Target, a bacterial group 1 truncated hemoglobin: MQPAQIPSLYDRLGGVYSIATVVDNLVDRVMGDPRLNANPLVDEAHHRVPPAGFKYLVTEMVCWASGGPQKYTGKSMADSHAHLKITSKEWEAFLDDLQQTLDHFAVPTQEQAELKAIVNSTRSDIVTDPELGAGTSSTAASNPSWAGSNRI

Starting binder, a nanobody (VHH): EVQLVESGGGLVQPGGSLRLSCAASGFLSVADKWIGWVRRAPGKGEELVARILGIVGRTSYADSVKGRFTISADISKNTAYLQMNSLRVEDTAVYYCAKVPFDPEVGEGGIVYWGQGTLVTVSS

Predicted starting complex, target first:
């Protein structure tokens, strides 16, 4: 008998087809959310970006991050979001949309926590308004990667 | 204030091992942030050698260290570790613990340092 293994988050969610179903719901909530569309840069992007392509890229990201075999083929989080000027308030609205989707599918508590961790791991790449820890450093020697960004 | 404190560097012979530690504090959590190790050798740029998202355990490694280095996290201690085995002279560098971007293969962009670094010297 082989020892029991804890399945990956990807497997526990039911693999790519289940994840795609969850992402389909999430992206529909996000694209229709007036709290997000009140940002005119977000609103313009929501009118320009094909929903099917957006859902495909988000599905790839979640599948990869949760332990699946997929690769994420879109732009980096920073490159895809920097021009949108996403604020902390908009981030919280996005998290609320995520919570509603997770509740809609009755995702168990542990898997919800793991999915939220994946999403939160992108926050500092996406949110541009001042907030704790993202743009502050205590010391930075002359290092080009520090110019005008978070410094220690 | 957010802090990352590295430890565990030192002098080691080729083929040896070291374990680096990165203790995170403040608002920075190893559970829901990508925490990684970036190294800088003299006269060279920065290289992201390993990173982990702690609660999920997802890792990635630079080709230069695959099979030799292992990153792990202990969420209860808010600490990430880099186990470095089969060390080579070319691994000599200052190693920084950092919060790193979600997309680790972007290269130079988006890496933000929080630590002061720990020196690893591999020399006979």
């Amino acid at each position: 008998m082989q020892p029991a293994q804890i399945p990956s988050l990807y497997d526990r969610l039911g693999g790519v087809y289940s994840i795609a179903t969850v992402v389909d719901n999430l992206v529909d909530r996000v694209m229709g959310d007036p709290r997000l569309n009140a940002n005119p840069l977000v609103d313009e992007a929501h009118h320009r970006v094909p929903p099917a392509g957006f859902k495909y890229l988000v599905t790839e990201m979640v599948c990869w991050a949760s332990g699946g075999p997929q690769k994420y083929t879109g732009k980096s989080m920073a490159d895809s979001h920097a021009h949108l000027k996403i604020t902390s308030k908009e981030w919280e609205a996005f998290l609320d949309d995520l919570q509603q989707t997770l509740d809609h599918f009755a995702v168990p508590t542990q898997e919800q926590a793991e999915l939220k961790a994946i999403v939160n791991s992108t926050r500092s790449d996406i949110v541009t308004d001042p907030e704790l820890g993202a743009g502050t450093s205590s010391t930075a020697a002359s290092n080009p990667s520090w110019a005008g960004s978070n410094r220690i | 204030e957010v802090q990352l404190v590295e430890s565990g560097g030192g002098l080691v012979q080729p083929g040896g091992s070291l374990r680096l530690s990165c203790a995170a504090s403040g608002f920075l959590s190893v559970a829901d942030k990508w925490i990684g190790w970036v190294r800088r050798a003299p006269g060279k740029g920065e290289e992201l050698v390993a990173r982990i998202l702690g609660i999920v355990g997802r890792t990635s490694y630079a080709d230069s260290v695959k099979g030799r280095f292992t990153i792990s996290a202990d969420i209860s201690k808010n600490t990430a570790y880099l186990q470095m085995n089969s060390l080579r002279v070319e691994d000599t560098a200052v190693y920084y613990c950092a919060k790193v971007p979600f997309d680790p293969e972007v290269g130079e962009g988006g890496i933000v340092y929080w630590g002061q670094g720990t020196l690893v010297t591999v020399s006979s």

The site was largely helical. Binder CDR1 and CDR2 lay against target W64 and the helix bearing E114, A117, I118 and S121, while CDR3 reached target M61, W64, S76, M77, T122, S124 and D125. Residues are numbered sequentially along each chain, not by an antibody scheme. All structures and all effects of substitutions were computed rather than measured. Each variant was made from the best design so far, called the baseline.

The first variant changed Y to W at position 113 in CDR3, where the tyrosine had no stable target contact. This binder was predicted to bind about as avidly as the baseline and was not kept. It shifted on the target, and W113 lay against target I152, a contact that apparently added little.

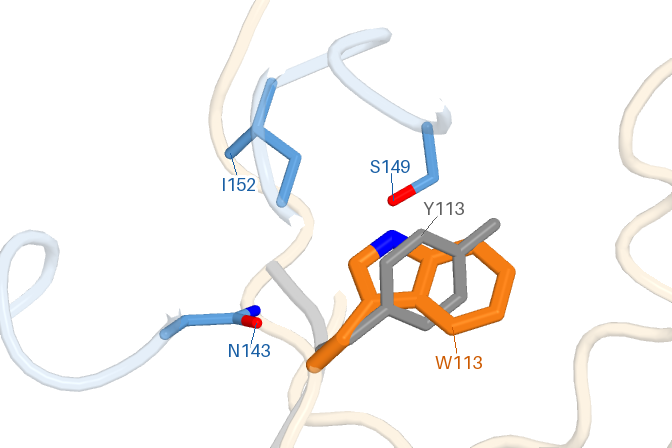
Y to W at position 113 near target N143, S149 and I152, with the old binder overlaid on the new pose (old side chain gray, new orange, target residues blue). The close-ups each come from a single predicted structure, whose polar contacts are dashed; the description keeps to bonds found in a majority of the models.

I to V at position 111 shortened another CDR3 residue lacking a persistent contact. The modelled complex seemed about as tightly bound, and the baseline stood. V111 also found no partner, although the binder moved and its framework W114 met target P144.

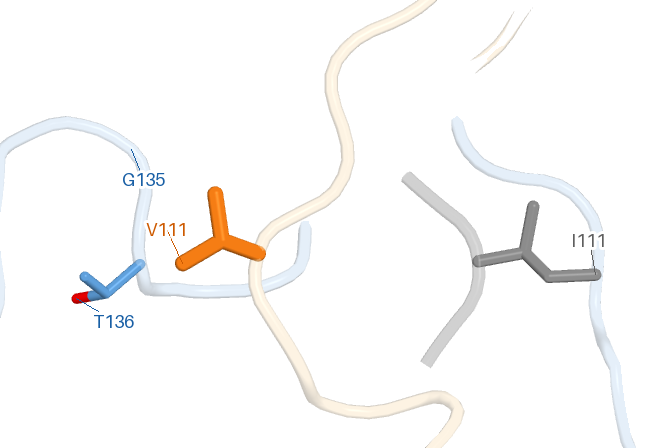
I to V at position 111 near target G135 and T136, with the old binder overlaid on the new pose.

F to K at position 102 replaced a CDR3 ring that sat among target M61, W64, M77 and T122, in a residue whose backbone hydrogen-bonded to target D125. The substitution yielded a far looser binder in the prediction and was discarded. The variant could not be placed reliably, probably because a flexible, charged chain suited this mostly nonpolar pocket poorly.

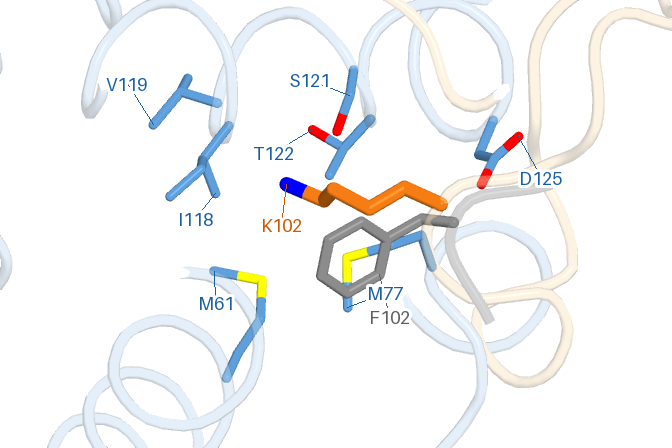
F to K at position 102, overlaid on the baseline pose, with target M61, M77, T122 and D125.

Y to V at position 113 removed the ring of the unengaged tyrosine. Set against the baseline, this variant was essentially indistinguishable in predicted binding and was not adopted. The binder shifted, and V113 only grazed target S138. With both larger and smaller residues tolerated, size here seemed to matter little.

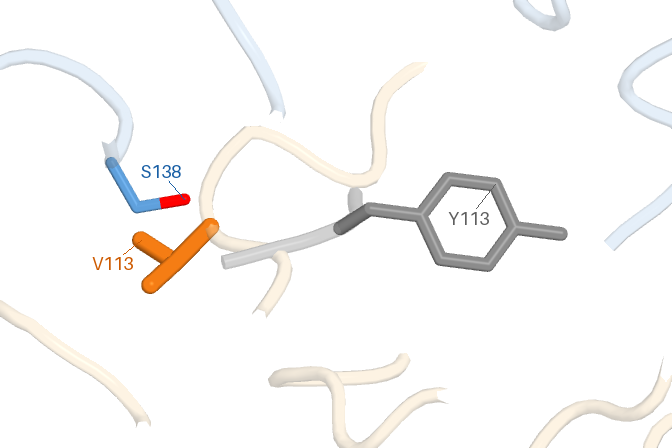
Y to V at position 113 near target S138, with the old binder overlaid on the new pose.

The next variant combined I to T at position 55 in CDR2 with K to L at position 99 in CDR3. I55 had rested on target E114, and K99 had hydrogen-bonded to target S124. This binder was expected to bind less avidly than the baseline and was dropped. In the shifted complex, T55 touched target E114 and A117, while L99 had no regular partner. Either the lost hydrogen bond or the more polar residue at 55 could have been responsible.

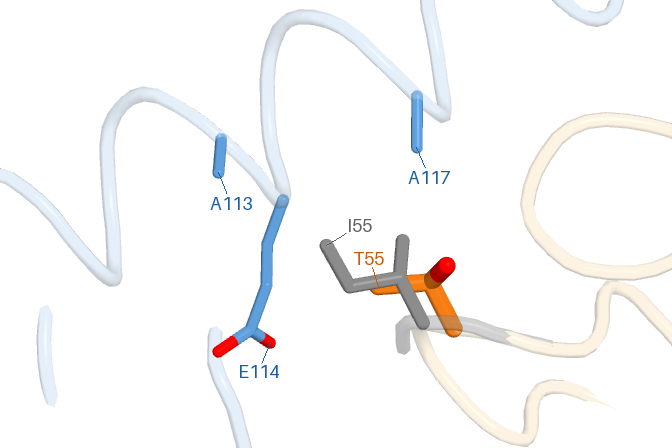
I to T at position 55 with target A113, E114 and A117.

F to Q at position 102 put a neutral amide in place of the ring that sat among target M61, W64, M77 and T122. The modelled complex seemed far more loosely bound, and phenylalanine was retained. No trustworthy placement was found for the variant. Because glutamine is uncharged, loss of the nonpolar ring, more than charge, probably explained both this result and the one for lysine.

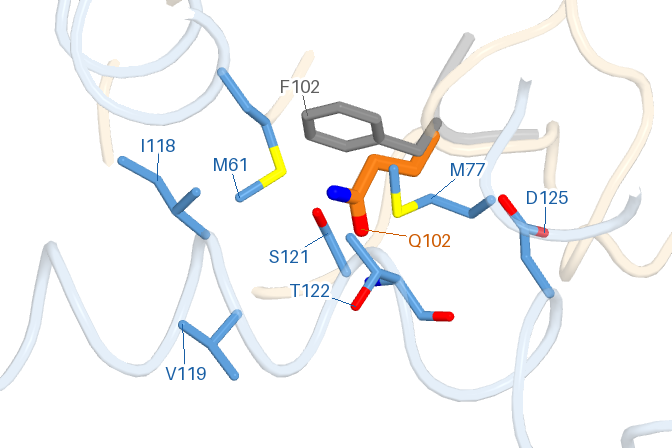
F to Q at position 102, overlaid on the baseline pose, with target M61, M77, T122 and D125.

K to S at position 33 altered a CDR1 residue with no stable target contact. The substitution yielded a tighter predicted binder, which became the baseline. S33 made no lasting contact either, but the binder repositioned, bringing its framework E46 against target P144 and S145, with a hydrogen bond to the latter's backbone. Removing a long, charged side chain may have helped indirectly; the local contacts offered no explanation.

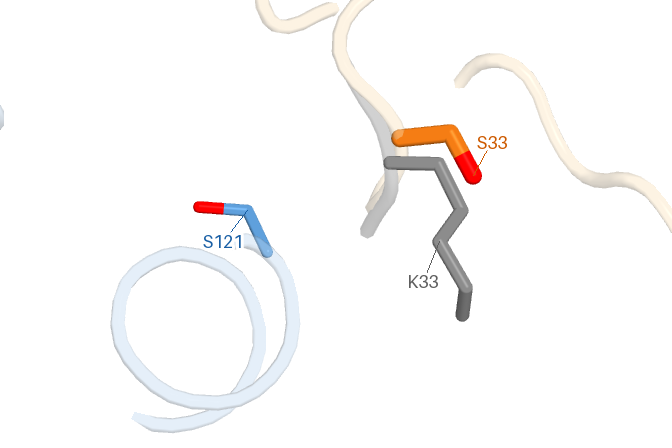
K to S at position 33 near target S121.

I to L at position 111 was paired with V to I at position 112. In the new baseline, these CDR3 residues touched target W146 and T136, respectively. Set against it, the variant was superior in predicted binding, and both substitutions were carried forward. L111 stayed on target W146, while I112 brushed target S124 and S138. As the binder moved, its D32 gained target N120 and its Y113 gained target T136, but E46 left target P144 and S145. A better overall fit was plausible, though neither substitution could be credited alone.

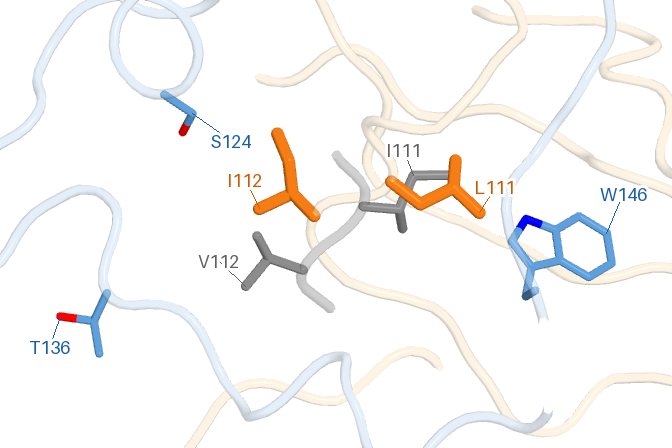
I to L at position 111 and V to I at position 112 with target S124, T136 and W146.

V to D at position 56 replaced a CDR2 side chain lying against target E114 and I118. This binder was predicted to bind far less avidly and was rejected. No dependable complex emerged. A carboxylate would probably be repelled by target E114 and costly to bury against I118.

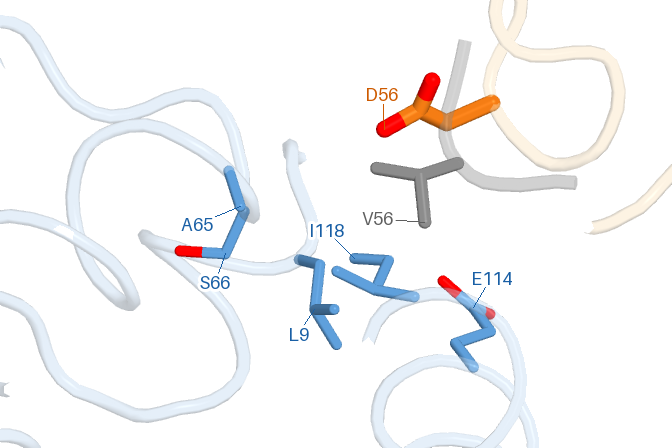
V to D at position 56 with target L9, A65, S66, E114 and I118.

P to Q at position 101 changed a CDR3 proline that only grazed target D125. The modelled complex seemed far more loosely bound, and the baseline stood. Q101 made fuller contact with target D125, but the binder shifted, separating its I55 from target A113 and its Y113 from target T136. The proline may have held the loop in a shape that seated neighboring F102.

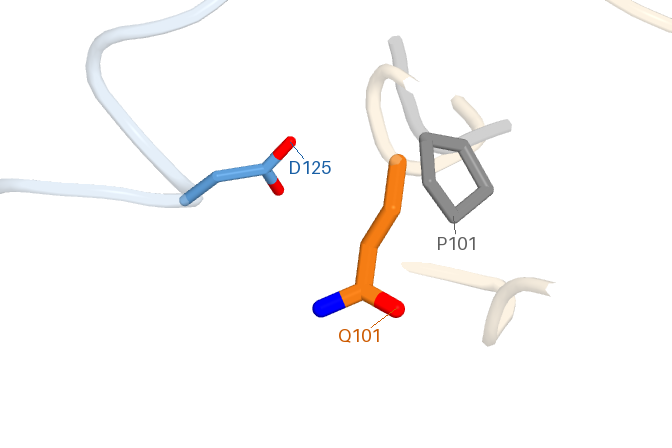
P to Q at position 101 with target D125.

L to Y at position 53 enlarged a CDR2 residue that rested on target I118 and S121. It yielded a far looser binder in the prediction and was not kept. The variant had no reliable placement, perhaps because a rigid phenol ring could not fit so close to the helix.

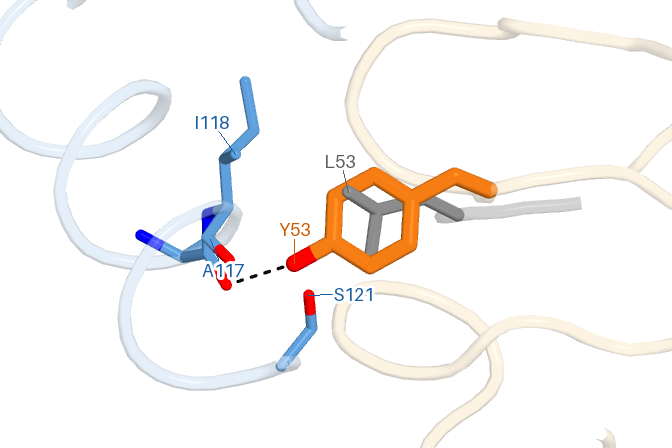
L to Y at position 53 with target A117, I118 and S121.

F to H at position 102 was combined with Y to H at position 113. F102 had occupied its pocket, and Y113 by then lay against target T136 and hydrogen-bonded to its backbone. Set against the baseline, the variant was far inferior in predicted binding and was dropped. Its position on the target was uncertain. The earlier substitutions pointed to position 102, where a smaller, polar ring might not suffice, but a contribution from H113 could not be excluded.

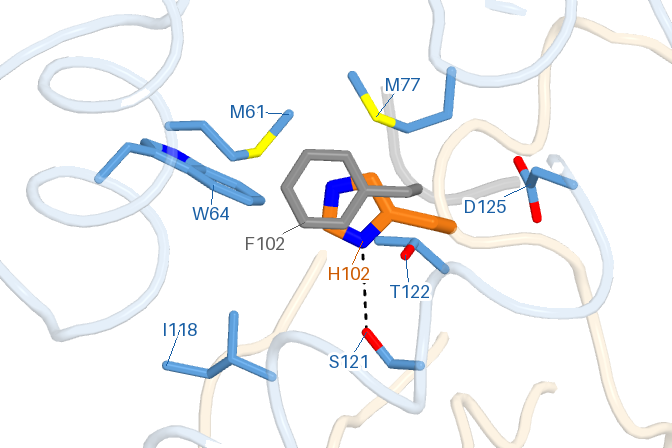
F to H at position 102 with target M61, W64, M77, T122 and D125.

I to L at position 55 moved the branch point of a side chain that now touched target A113, E114 and A117. This binder was expected to bind far more avidly and became the baseline. L55 kept the same partners, and binder Y113 lost its packing against target T136, so the contacts did not explain the large gain. Leucine may have matched the shallow helical surface more closely.

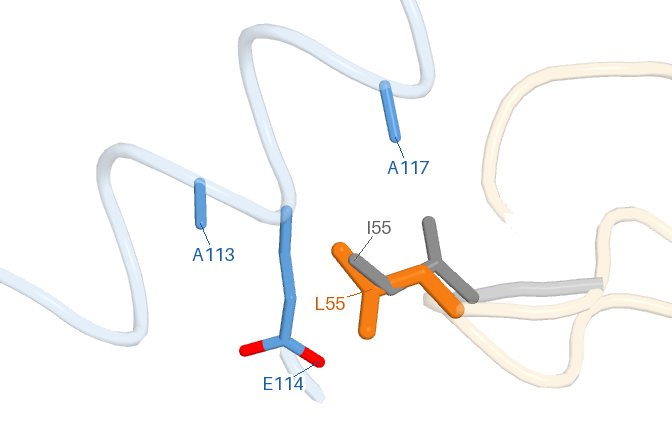
I to L at position 55 with target A113, E114 and A117.

K to N at position 99 shortened the residue hydrogen-bonded to target S124. The modelled complex seemed more loosely bound, and lysine was retained. N99 made no stable contact, probably for lack of reach. This suggested that losing the same bond had also hurt the earlier variant containing L99.

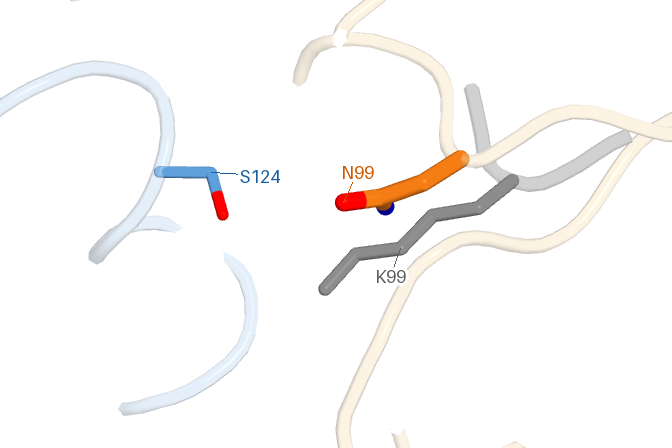
K to N at position 99 with target S124.

R to Y at position 58 in CDR2 came with V to T at position 106 in CDR3. R58 had lain against target W64 and A65 and hydrogen-bonded to the W64 backbone, while V106 had touched target S76. The pair yielded a far looser predicted binder and was rejected. Y58 touched target W64 and G67 and hydrogen-bonded to W64, but T106 disengaged, and binder D103 lost its hydrogen bond to the backbone of target M77. Either substitution could have caused the decline.

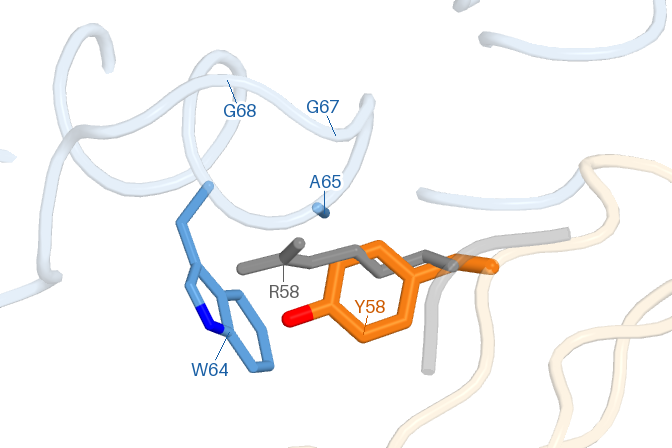
R to Y at position 58 with target W64, A65, G67 and G68.

The best design carried K to S at position 33, I to L at positions 55 and 111, and V to I at position 112. It was predicted to bind far better than the start, with a confidently modelled interface.

Final sequence: EVQLVESGGGLVQPGGSLRLSCAASGFLSVADSWIGWVRRAPGKGEELVARILGLVGRTSYADSVKGRFTISADISKNTAYLQMNSLRVEDTAVYYCAKVPFDPEVGEGGLIYWGQGTLVTVSS

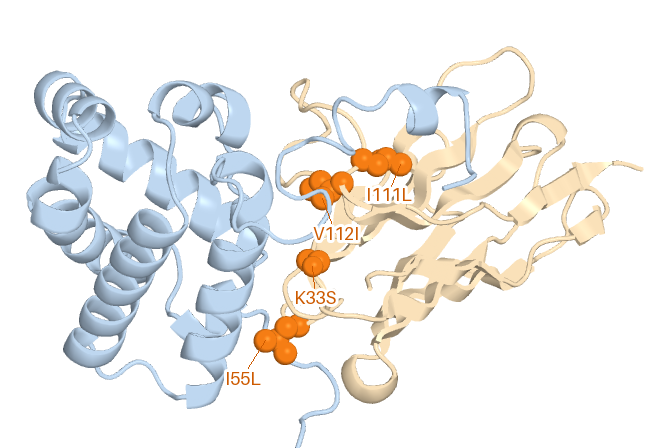
The final complex, with the target pale blue, the binder pale orange and the substituted side chains as orange spheres.

Overall, the predictions favored phenylalanine at binder position 102, set among target M61, W64, M77 and T122 and preceded by proline. Along the target helix from A113 to S121, they favored aliphatic residues of a particular shape: binder L53, L55 and V56. They also favored a long donor, K99, reaching target S124. Binder W34 and R58 both engaged target W64, although W34 was never varied and R58 never alone. Serine at 33 and the L111 and I112 pair were preferred, possibly through overall positioning, while position 113 was tolerant in the starting design. The predictions disfavored polar or charged residues at 102, an acid at 56, a bulky ring at 53, glutamine at 101 and loss of the hydrogen bond from 99.